Client: The target is a BON domain-containing protein from Ancylobacter mangrovi, possibly just one domain of it. Its sequence is: MSERMLQERAADALRRDGRIDASRISVAAKGGVVTLSGRVGSYAEKAIAARIVTALPGVRHVEEDLGIACRRPSPSVDHAIALRARVRLLRSPTFPGGIEVTVRNGRVTLKGCVANWHQAALAEAAVEDIRGVTGVDNLLTIGSAPANGPQPRPASRMH

The starting design, a 75-residue minibinder, is: PDPFDMLSDENQNLMAMMALDYLERNPGATYQDFMDLVAQADADELAEEFPEYDKEDIKSLLKQFKQVMKEMENQ

Computed backbone of the complex, before any changes:
């Protein structure tokens, strides 16, 4: 396998892998030794890039000269709000794991099922003061989930 | 109080992404299980669990998290 062909295969393998941003990685190949230089976004991307190239046919050794750009994932404003909302809901053991959170233009929509109206109000309160929230559409419904101990519940046969 | 709320915005985003990834990969795990993992792990252990994230970002997150935990344990 020619050195140019190995170089092109390594570059293509890196570019196709969705776990890494290969746009700032340079690849050189000589004598079955592949040299990776440039920058990646994280330590994990550095390790993944080396493993991808090491697994290619014709690679005898990988020399790694990659720096880390210290690039963090930068979620959109709406995605960051959604992340924080989901964590705030997960923090309480009283919320079932079926609350769906979507965010558009800072407006949070809550869908799913909770045990009672108090829980629905608590879920809305948990997300409404997150930075960037412009409003909350509370579409939660009340279901027959276990409650926090015995409580009177409105029902057609009771109360 | 939840130490999560005391983190910087950037560390809240990172920790939230890690929490959601952990719970997705570990059915039956709880938020508290994730918080316990973070409270007990060092940076190398946490980076092994979350290889998709930058170890230096994880170090920075863990440093802030542990400091917040100490402040909350005061009394």
């Amino acid at each position: 396998m020619s050195e140019r062909m190995l170089q092109e295969r390594a570059a293509d393998a890196l570019r196709r892998d969705g776990r890494i941003d290969a746009s700032r990685i340079s690849v050189a190949a000589k004598g079955g030794v592949v040299t990776l230089s440039g920058r990646v976004g994280s330590y994990a991307e550095k390790a993944i890039a080396a493993r991808i190239v090491t697994a290619l046919p014709g690679v005898r050794h990988v020399e790694e000269d990659l720096g880390i750009a210290c690039r963090r994932p930068s979620p959109s404003v709406d995605h960051a709000i959604a992340l924080r909302a989901r964590v705030r809901l997960l923090r309480s053991p009283t919320f079932p794991g079926g609350i769906e959170v979507t965010v558009r233009n800072g407006r949070v929509t809550l869908k799913g099922c909770v045990a009672n109206w108090h829980q629905a109000a608590l879920a809305e309160a948990a997300v409404e003061d997150i930075r960037g929230v412009t409003g909350v559409d509370n579409l939660l419904t009340i279901g027959s989930a276990p409650a926090n101990g015995p409580q009177p519940r409105p029902a057609s046969r009771m109360h | 109080p939840d130490p999560f709320d005391m983190l910087s915005d950037e560390n809240q985003n990172l920790m939230a992404m890690m929490a959601l990834d952990y719970l997705e990969r570990n059915p039956g795990a709880t938020y508290q299980d994730f918080m316990d993992l973070v409270a007990q792990a060092d940076a190398d252990e946490l980076a092994e669990e979350f290889p998709e994230y930058d170890k230096e970002d994880i170090k920075s997150l863990l440093k802030q998290f542990k400091q917040v935990m100490k402040e909350m344990e005061n009394q």

What is the site like?

Consultant: It centers on a target helix where A80, L83, V87 and L90 lie among R84, R86, R88 and R91. Loops contribute C70, R71, R72, P73, P75 and R131, so it mixes nonpolar surface with plenty of positive charge. All structures and binding effects here are computed, and would need experiments to confirm them.

Client: The starting design is our first incumbent. What happens with M to H at position 17 in its first helix, plus P to A at 51 and D to K at 54 in a loop?

Consultant: Predicted binding is essentially unchanged, so the incumbent stays. The binder's M17 lies against the target's P73 and L83, while histidine keeps only L83. Position 51 makes no lasting contact either way, and 54 goes from grazing the target's I68 to grazing C70. The pose shifts and the binder's D9 stops packing on R84, at no evident net cost.

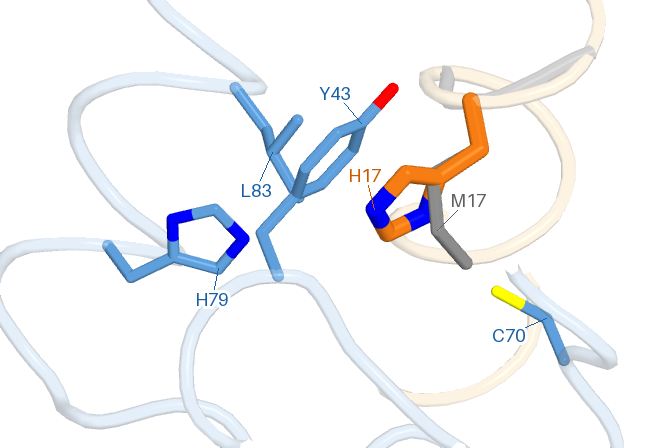
M to H at position 17 near the target's L83 and H79, with the old side chain gray, the new one orange and target residues blue. Only one of the repeated predictions is pictured each time, with dashes for its possible hydrogen bonds; the text follows the consensus of the predictions, so the two can differ.

Client: How about Q to E at 12 and L to F at 20, both in the first helix, with Y to E at loop position 53?

Consultant: This mutant is predicted to bind far more weakly. In the incumbent, Q12 brushes the target's R84, L20 rests on R86, and Y53 has no stable partner. The mutant has no reliable placement, so I cannot describe new contacts or blame one swap.

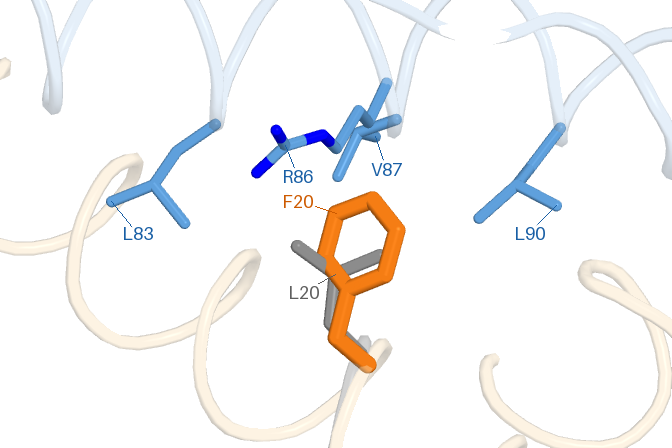
L to F at position 20, overlaid on the incumbent's pose by the target's L83, R86, V87 and L90.

Client: And A to K at 16 with L to Y at 20?

Consultant: The pair is predicted to impair binding severely, leaving no trustworthy pose. The binder's small A16 sits against the target's L83, where a long, charged lysine may fit poorly. Tyrosine also replaces the leucine that meets R86, so either could be responsible.

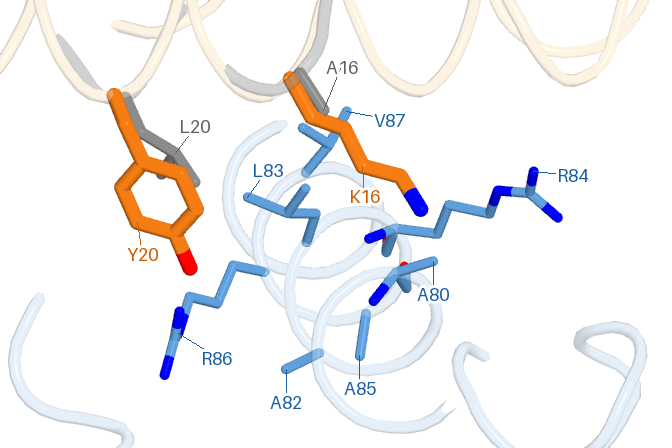
A to K at position 16 and L to Y at 20, overlaid on the incumbent's pose near the target's L83, R86 and V87.

Client: What about D to P at 5, in the opening loop, and D to L at 9, in the first helix?

Consultant: Predicted binding is greatly reduced. The binder's D5 forms a salt bridge with the target's R91, and D9 pairs with R84 and R131. Neither replacement can supply that negative charge, which plausibly explains why no convincing pose emerges.

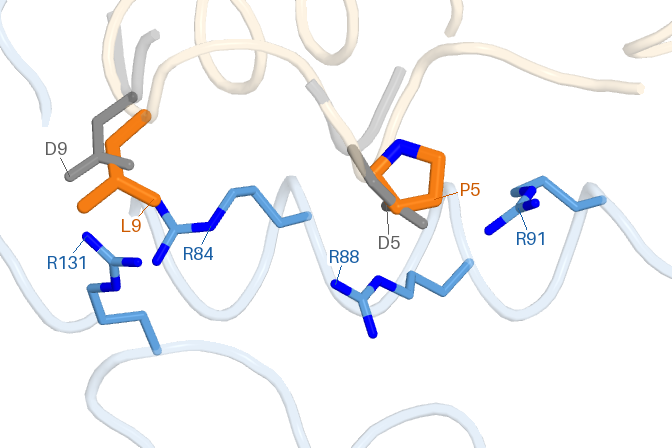
D to P at position 5 and D to L at 9, with the target's R84, R88, R91 and R131.

Client: Suppose we take D to Y at 2, near the binder's start, and A to E at 16.

Consultant: That is far inferior by the score, and its pose is uncertain. Tyrosine cannot keep D2's salt bridge to the target's R91, and glutamate brings charge to where alanine meets L83. Even at an arginine-rich site, an acid may be unwelcome against a nonpolar patch.

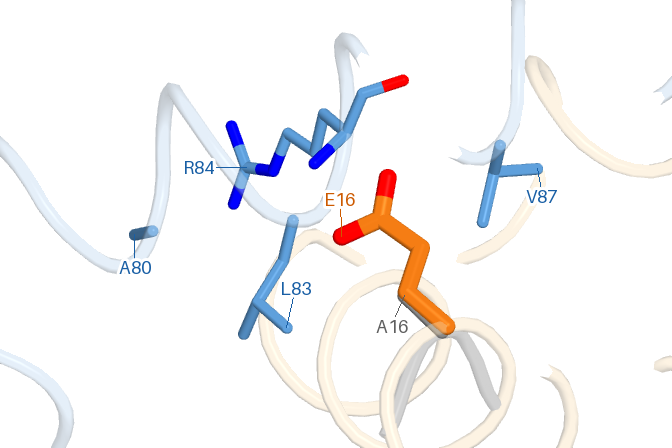
A to E at position 16, overlaid on the incumbent's pose beside the target's A80, L83, R84 and V87.

Client: What do D to E at 2 and M to A at 17 do?

Consultant: They are predicted to impair binding. The pose shifts, and the binder's E2 still touches the target's R91 but lacks the salt bridge, despite keeping the charge. Alanine barely reaches L83, whereas methionine covers both L83 and P73. The lost packing could matter, though it is not tested alone.

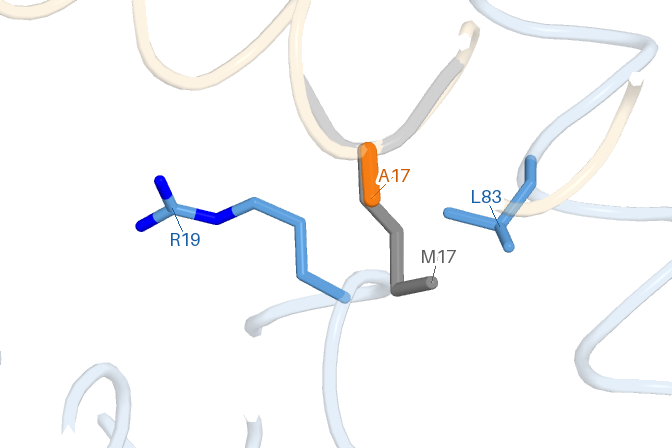
M to A at position 17, with the old binder overlaid on the new pose near the target's L83 and R19.

Client: Next is Y to Q at 31, in the second helix, with E to W at loop position 52.

Consultant: Predicted binding is sharply reduced, with no dependable pose. The binder's Y31 lies across the target's V87, L90 and R91, while E52 has no regular contact. I suspect the loss of the broad aromatic face, although the new tryptophan could contribute.

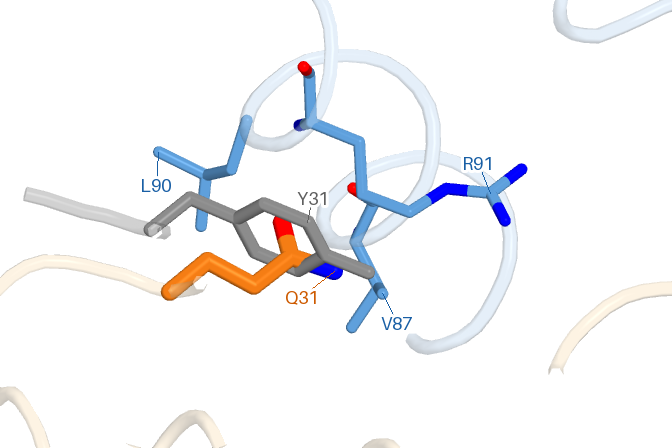
Y to Q at position 31, with the target's V87, L90 and R91.

Client: And Y to W at 31, alongside D to Q at 5 and Y to M at 53?

Consultant: The mutant is predicted to bind much more weakly and cannot be placed with confidence. Tryptophan is aromatic but bulkier, and may not fit tyrosine's spot on the target's V87, L90 and R91. Glutamine also removes D5's charge pairing with R91, so the ring is not the only suspect. The incumbent's Y53 has no firm contact to lose.

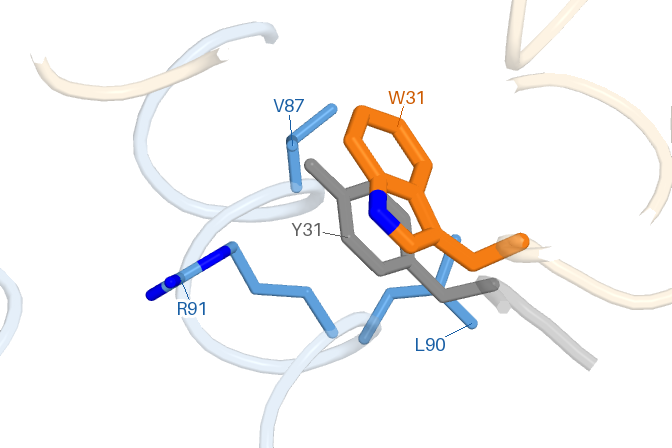
Y to W at position 31 beside the target's V87, L90 and R91.

Client: How does D to W at 5 fare with A to V at 16 and L to D at 20?

Consultant: It is much inferior by the score, with no credible pose. The binder gives up its D5 bridge to the target's R91, puts a branched side chain against L83, and trades the leucine on R86 for a short acid. Any of these could disrupt the fit.

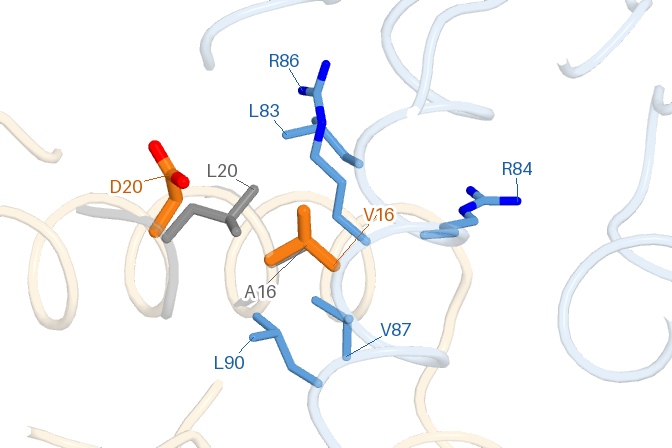
A to V at position 16 and L to D at 20, overlaid on the incumbent's pose along the target's L83, R86, V87 and L90.

Client: Now some loop swaps: F to H at 4, E to D at 52 and D to E at 54.

Consultant: Predicted binding is about the same, and the incumbent remains. Histidine keeps phenylalanine's contact with the target's V87 and adds a hydrogen bond to R91. The binder's E54 reaches R71, while position 52 stays unengaged. As the pose shifts, packing on R84 passes from the binder's D9 to Q12. The added contacts bring no clear gain.

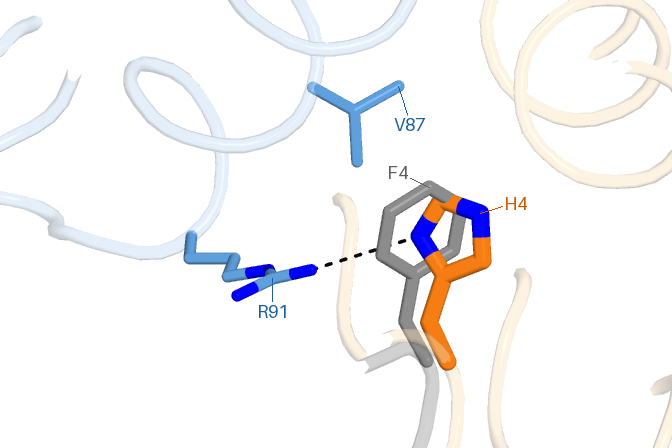
F to H at position 4, with the target's V87 and R91.

Client: What of L to V at 20 and L to Y at 23, in the first helix, plus D to Q at 54?

Consultant: This one is predicted to bind more weakly. In a shifted pose, the binder's V20 still meets the target's R86, Y23 still meets L90, and Q54 gains packing on C70 and R71. Those contacts do not explain the decline.

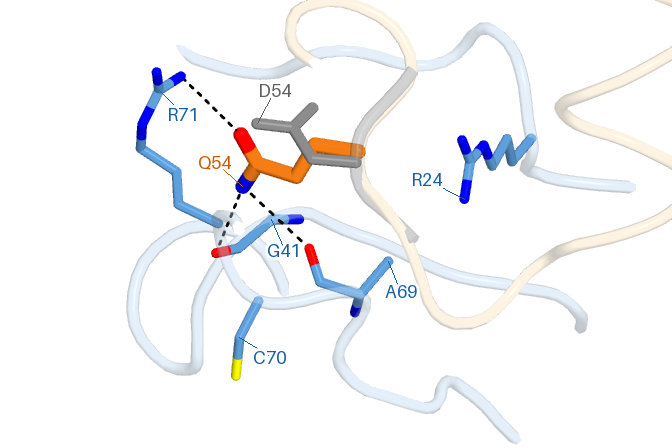
D to Q at position 54, with the old binder overlaid on the new pose by the target's C70 and R71.

Client: Then F to N at 4, Y to D at 31, and D to E at 57 in the fourth helix?

Consultant: They are predicted to impair binding heavily, and no pose is reliable. The binder's F4 and Y31 both cover the target's V87, so small polar replacements probably leave that surface poorly matched. Lengthening D57, which rests on R72, has an effect I cannot separate out.

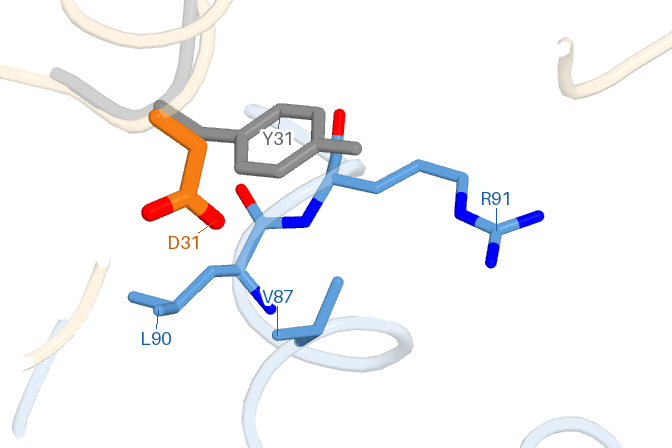
Y to D at position 31, overlaid on the incumbent's pose at the target's V87, L90 and R91.

Client: And F to Y at 4, N to T at 13 in the first helix, and L to F at 20?

Consultant: This mutant is predicted to bind far more tightly, and becomes the incumbent with all three swaps. Where leucine touches only the target's R86, the binder's F20 spans L83, R86, V87 and L90. T13 keeps the hydrogen bond to R84 while moving from P75 to A80, and Y4 stays on V87. The pose shifts, bringing the binder's Q12 onto R84, M17 onto R72, and D21 into a salt bridge with R72.

The wider nonpolar coverage is an appealing explanation, but no swap is isolated. F20 also appears in the poorly scoring mutant with E12 and E53, so its company evidently matters.

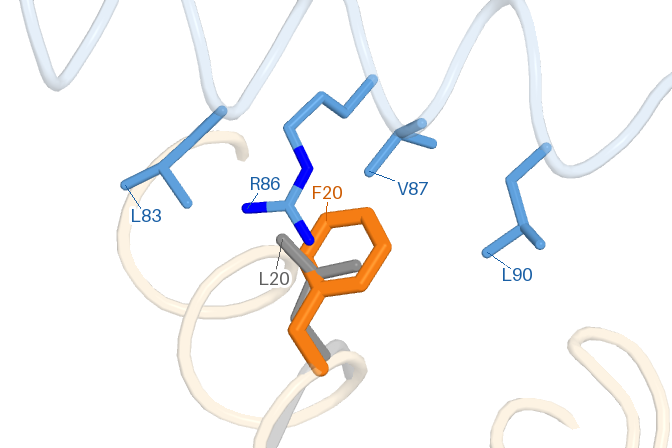
L to F at position 20, with the old binder overlaid on the new pose against the target's L83, R86, V87 and L90.

Client: From that incumbent, what about D to T at 9, F to Y at 20 and L to M at 23?

Consultant: Predicted binding is strongly reduced. The binder's T9 still touches the target's R84 and R131 but cannot form their salt bridges. Y20 keeps R86 and L90 while losing L83 and V87, perhaps because its hydroxyl suits that greasy surface poorly. M23 retains the contact with L90.

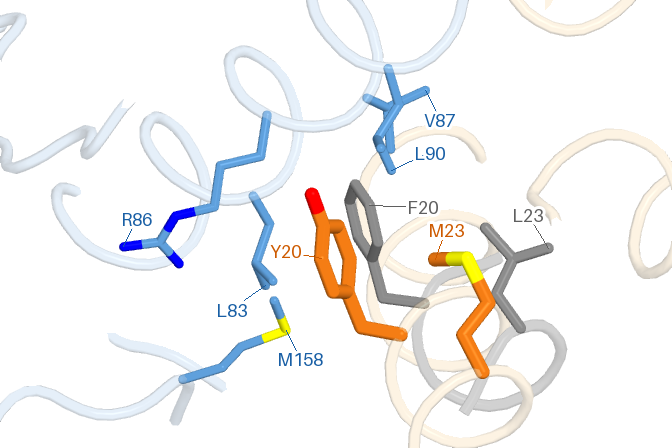
F to Y at position 20 and L to M at 23, with the target's L83, R86, V87 and L90.

Client: How about L to V at 23 with D to E at 54?

Consultant: The result is far inferior by the score. The shorter valine no longer holds the target's L90, and the binder's Y53 loses a backbone hydrogen bond to R71. E54 turns a glancing touch on R71 into a salt bridge, but that apparently cannot make up for the losses.

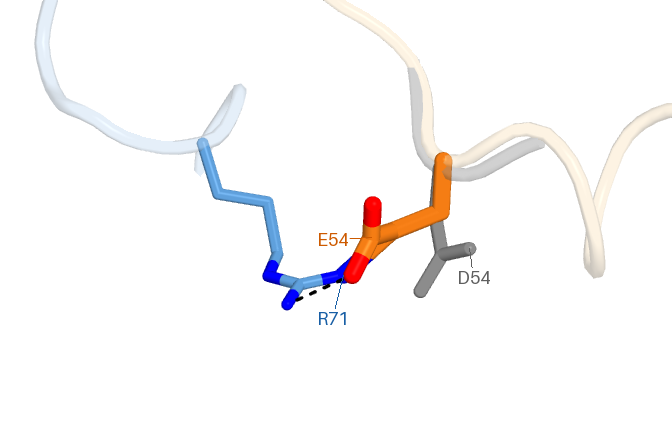
D to E at position 54, with the old binder overlaid on the new pose next to the target's R71.

Client: What comes of M to E at 6, in the opening loop, and A to L at 19, in the first helix?

Consultant: Predicted binding is improved, and both swaps enter the new incumbent. Leucine reaches the target's L90, which alanine does not, extending the nonpolar contact. Position 6 has no steady partner before or after, so L19 is the likelier cause, though extra negative charge might help. The gain comes despite the binder's M17 leaving R72 and Y53 losing its backbone bond to R71.

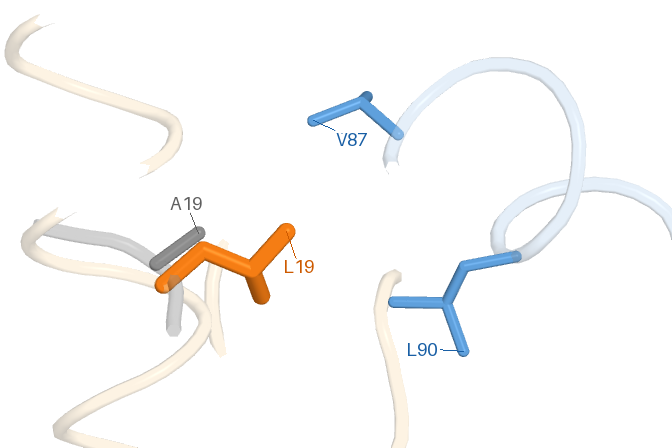
A to L at position 19 near the target's V87 and L90.

Client: And Q to E at 12 with Y to Q at 53?

Consultant: Together they are predicted to impair binding greatly. In this incumbent, Y53 packs and hydrogen-bonds with the target's R72, and glutamine does neither. The binder's D21 bridge to R72 also goes, as does D9's packing on R84. E12 stays on R84 without forming a salt bridge. L19 gains V87 and the binder's R25 moves away from the like-charged R72, yet losing the hold on that loop may outweigh both.

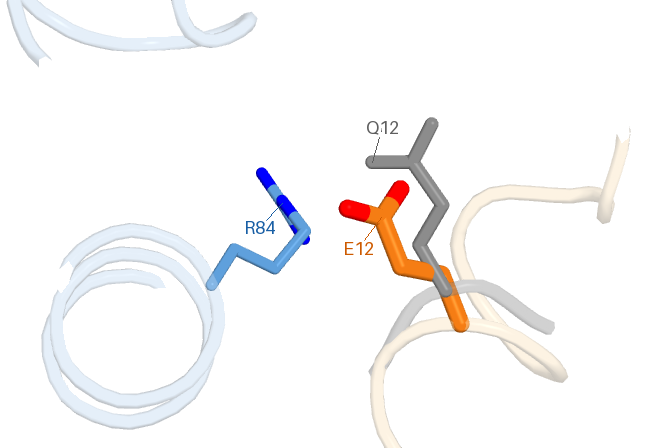
Q to E at position 12 beside the target's R84.

Client: What about D to H at 2, A to V at 43 in the third helix, and S to D at 60 in the fourth?

Consultant: Predicted binding hardly changes, so the incumbent is kept. Histidine still lies against the target's R91 without the salt bridge, suggesting that this charge pair is dispensable here. Positions 43 and 60 make no lasting contact in either form.

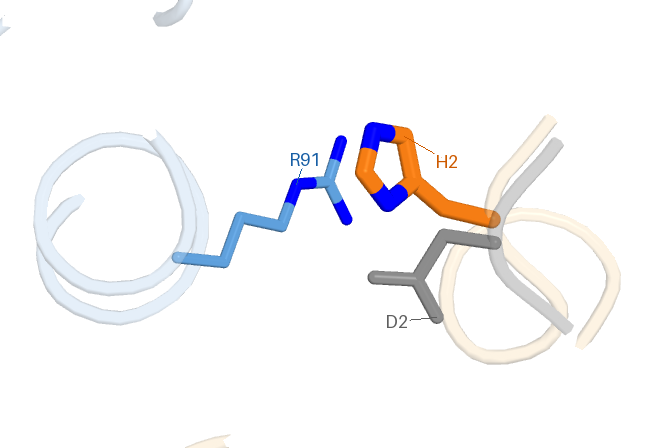
D to H at position 2, with the old binder overlaid on the new pose at the target's R91.

Client: And Q to V at 12 with D to S at 21, both in the first helix?

Consultant: That mutant is predicted to bind much more weakly. Valine still touches the target's R84, but serine drops D21's bridge to R72. The pose shifts, and the binder's D9 loses R131 and its packing on R84, settling against A80. New backbone hydrogen bonds from the binder's D5 and L7 to R84 do not seem to replace the lost charge pairs.

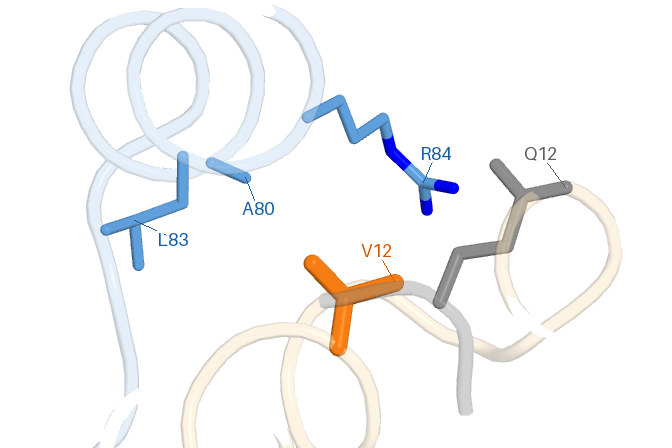
Q to V at position 12, with the target's A80, L83 and R84.

Client: Which design is best overall?

Consultant: The incumbent carrying F to Y at 4, M to E at 6, N to T at 13, A to L at 19 and L to F at 20. It is predicted to bind far more tightly than the start, with a confidently modelled interface. Its sequence is: PDPYDELSDENQTLMAMMLFDYLERNPGATYQDFMDLVAQADADELAEEFPEYDKEDIKSLLKQFKQVMKEMENQ

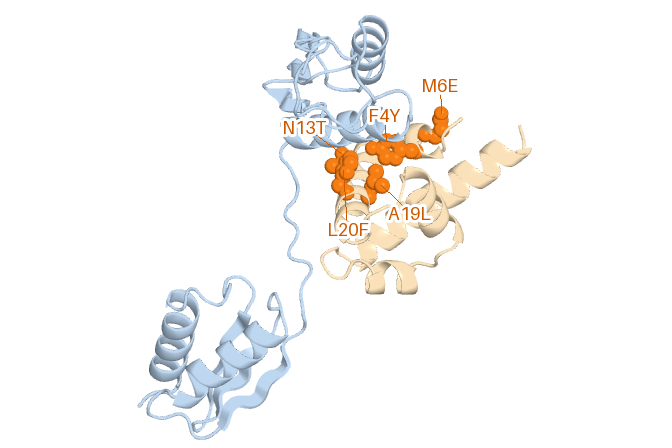
The whole final complex, with the target pale blue, the binder pale orange and side chains that differ from the start as orange spheres.

Client: So what does this target want from a binder?

Consultant: The predictions favor nonpolar coverage of the target's L83, V87 and L90. On the binder, that means phenylalanine at 20, leucines at 19 and 23, tyrosine at 31, a ring at 4, a small alanine at 16, and enough reach at 17 to meet L83.

Around that core, they favor well-placed acids: the binder's D5 for the target's R88 and R91, D9 for R84 and R131, and D21 for R72. The binder's T13 hydrogen-bonds to R84, Q12 rests on it, and Y53 helps hold R72. The acid at 2 looks more negotiable.

Because the swaps come in groups, these preferences are inferences. Still, the predictions argue against charge or bulk at 16, small polar residues at 31, shortening 20 or 23, and removing the acids at 5, 9 or 21. Nor do they reward every extra acid: a new salt bridge is unlikely to pay if nonpolar packing is lost along the way.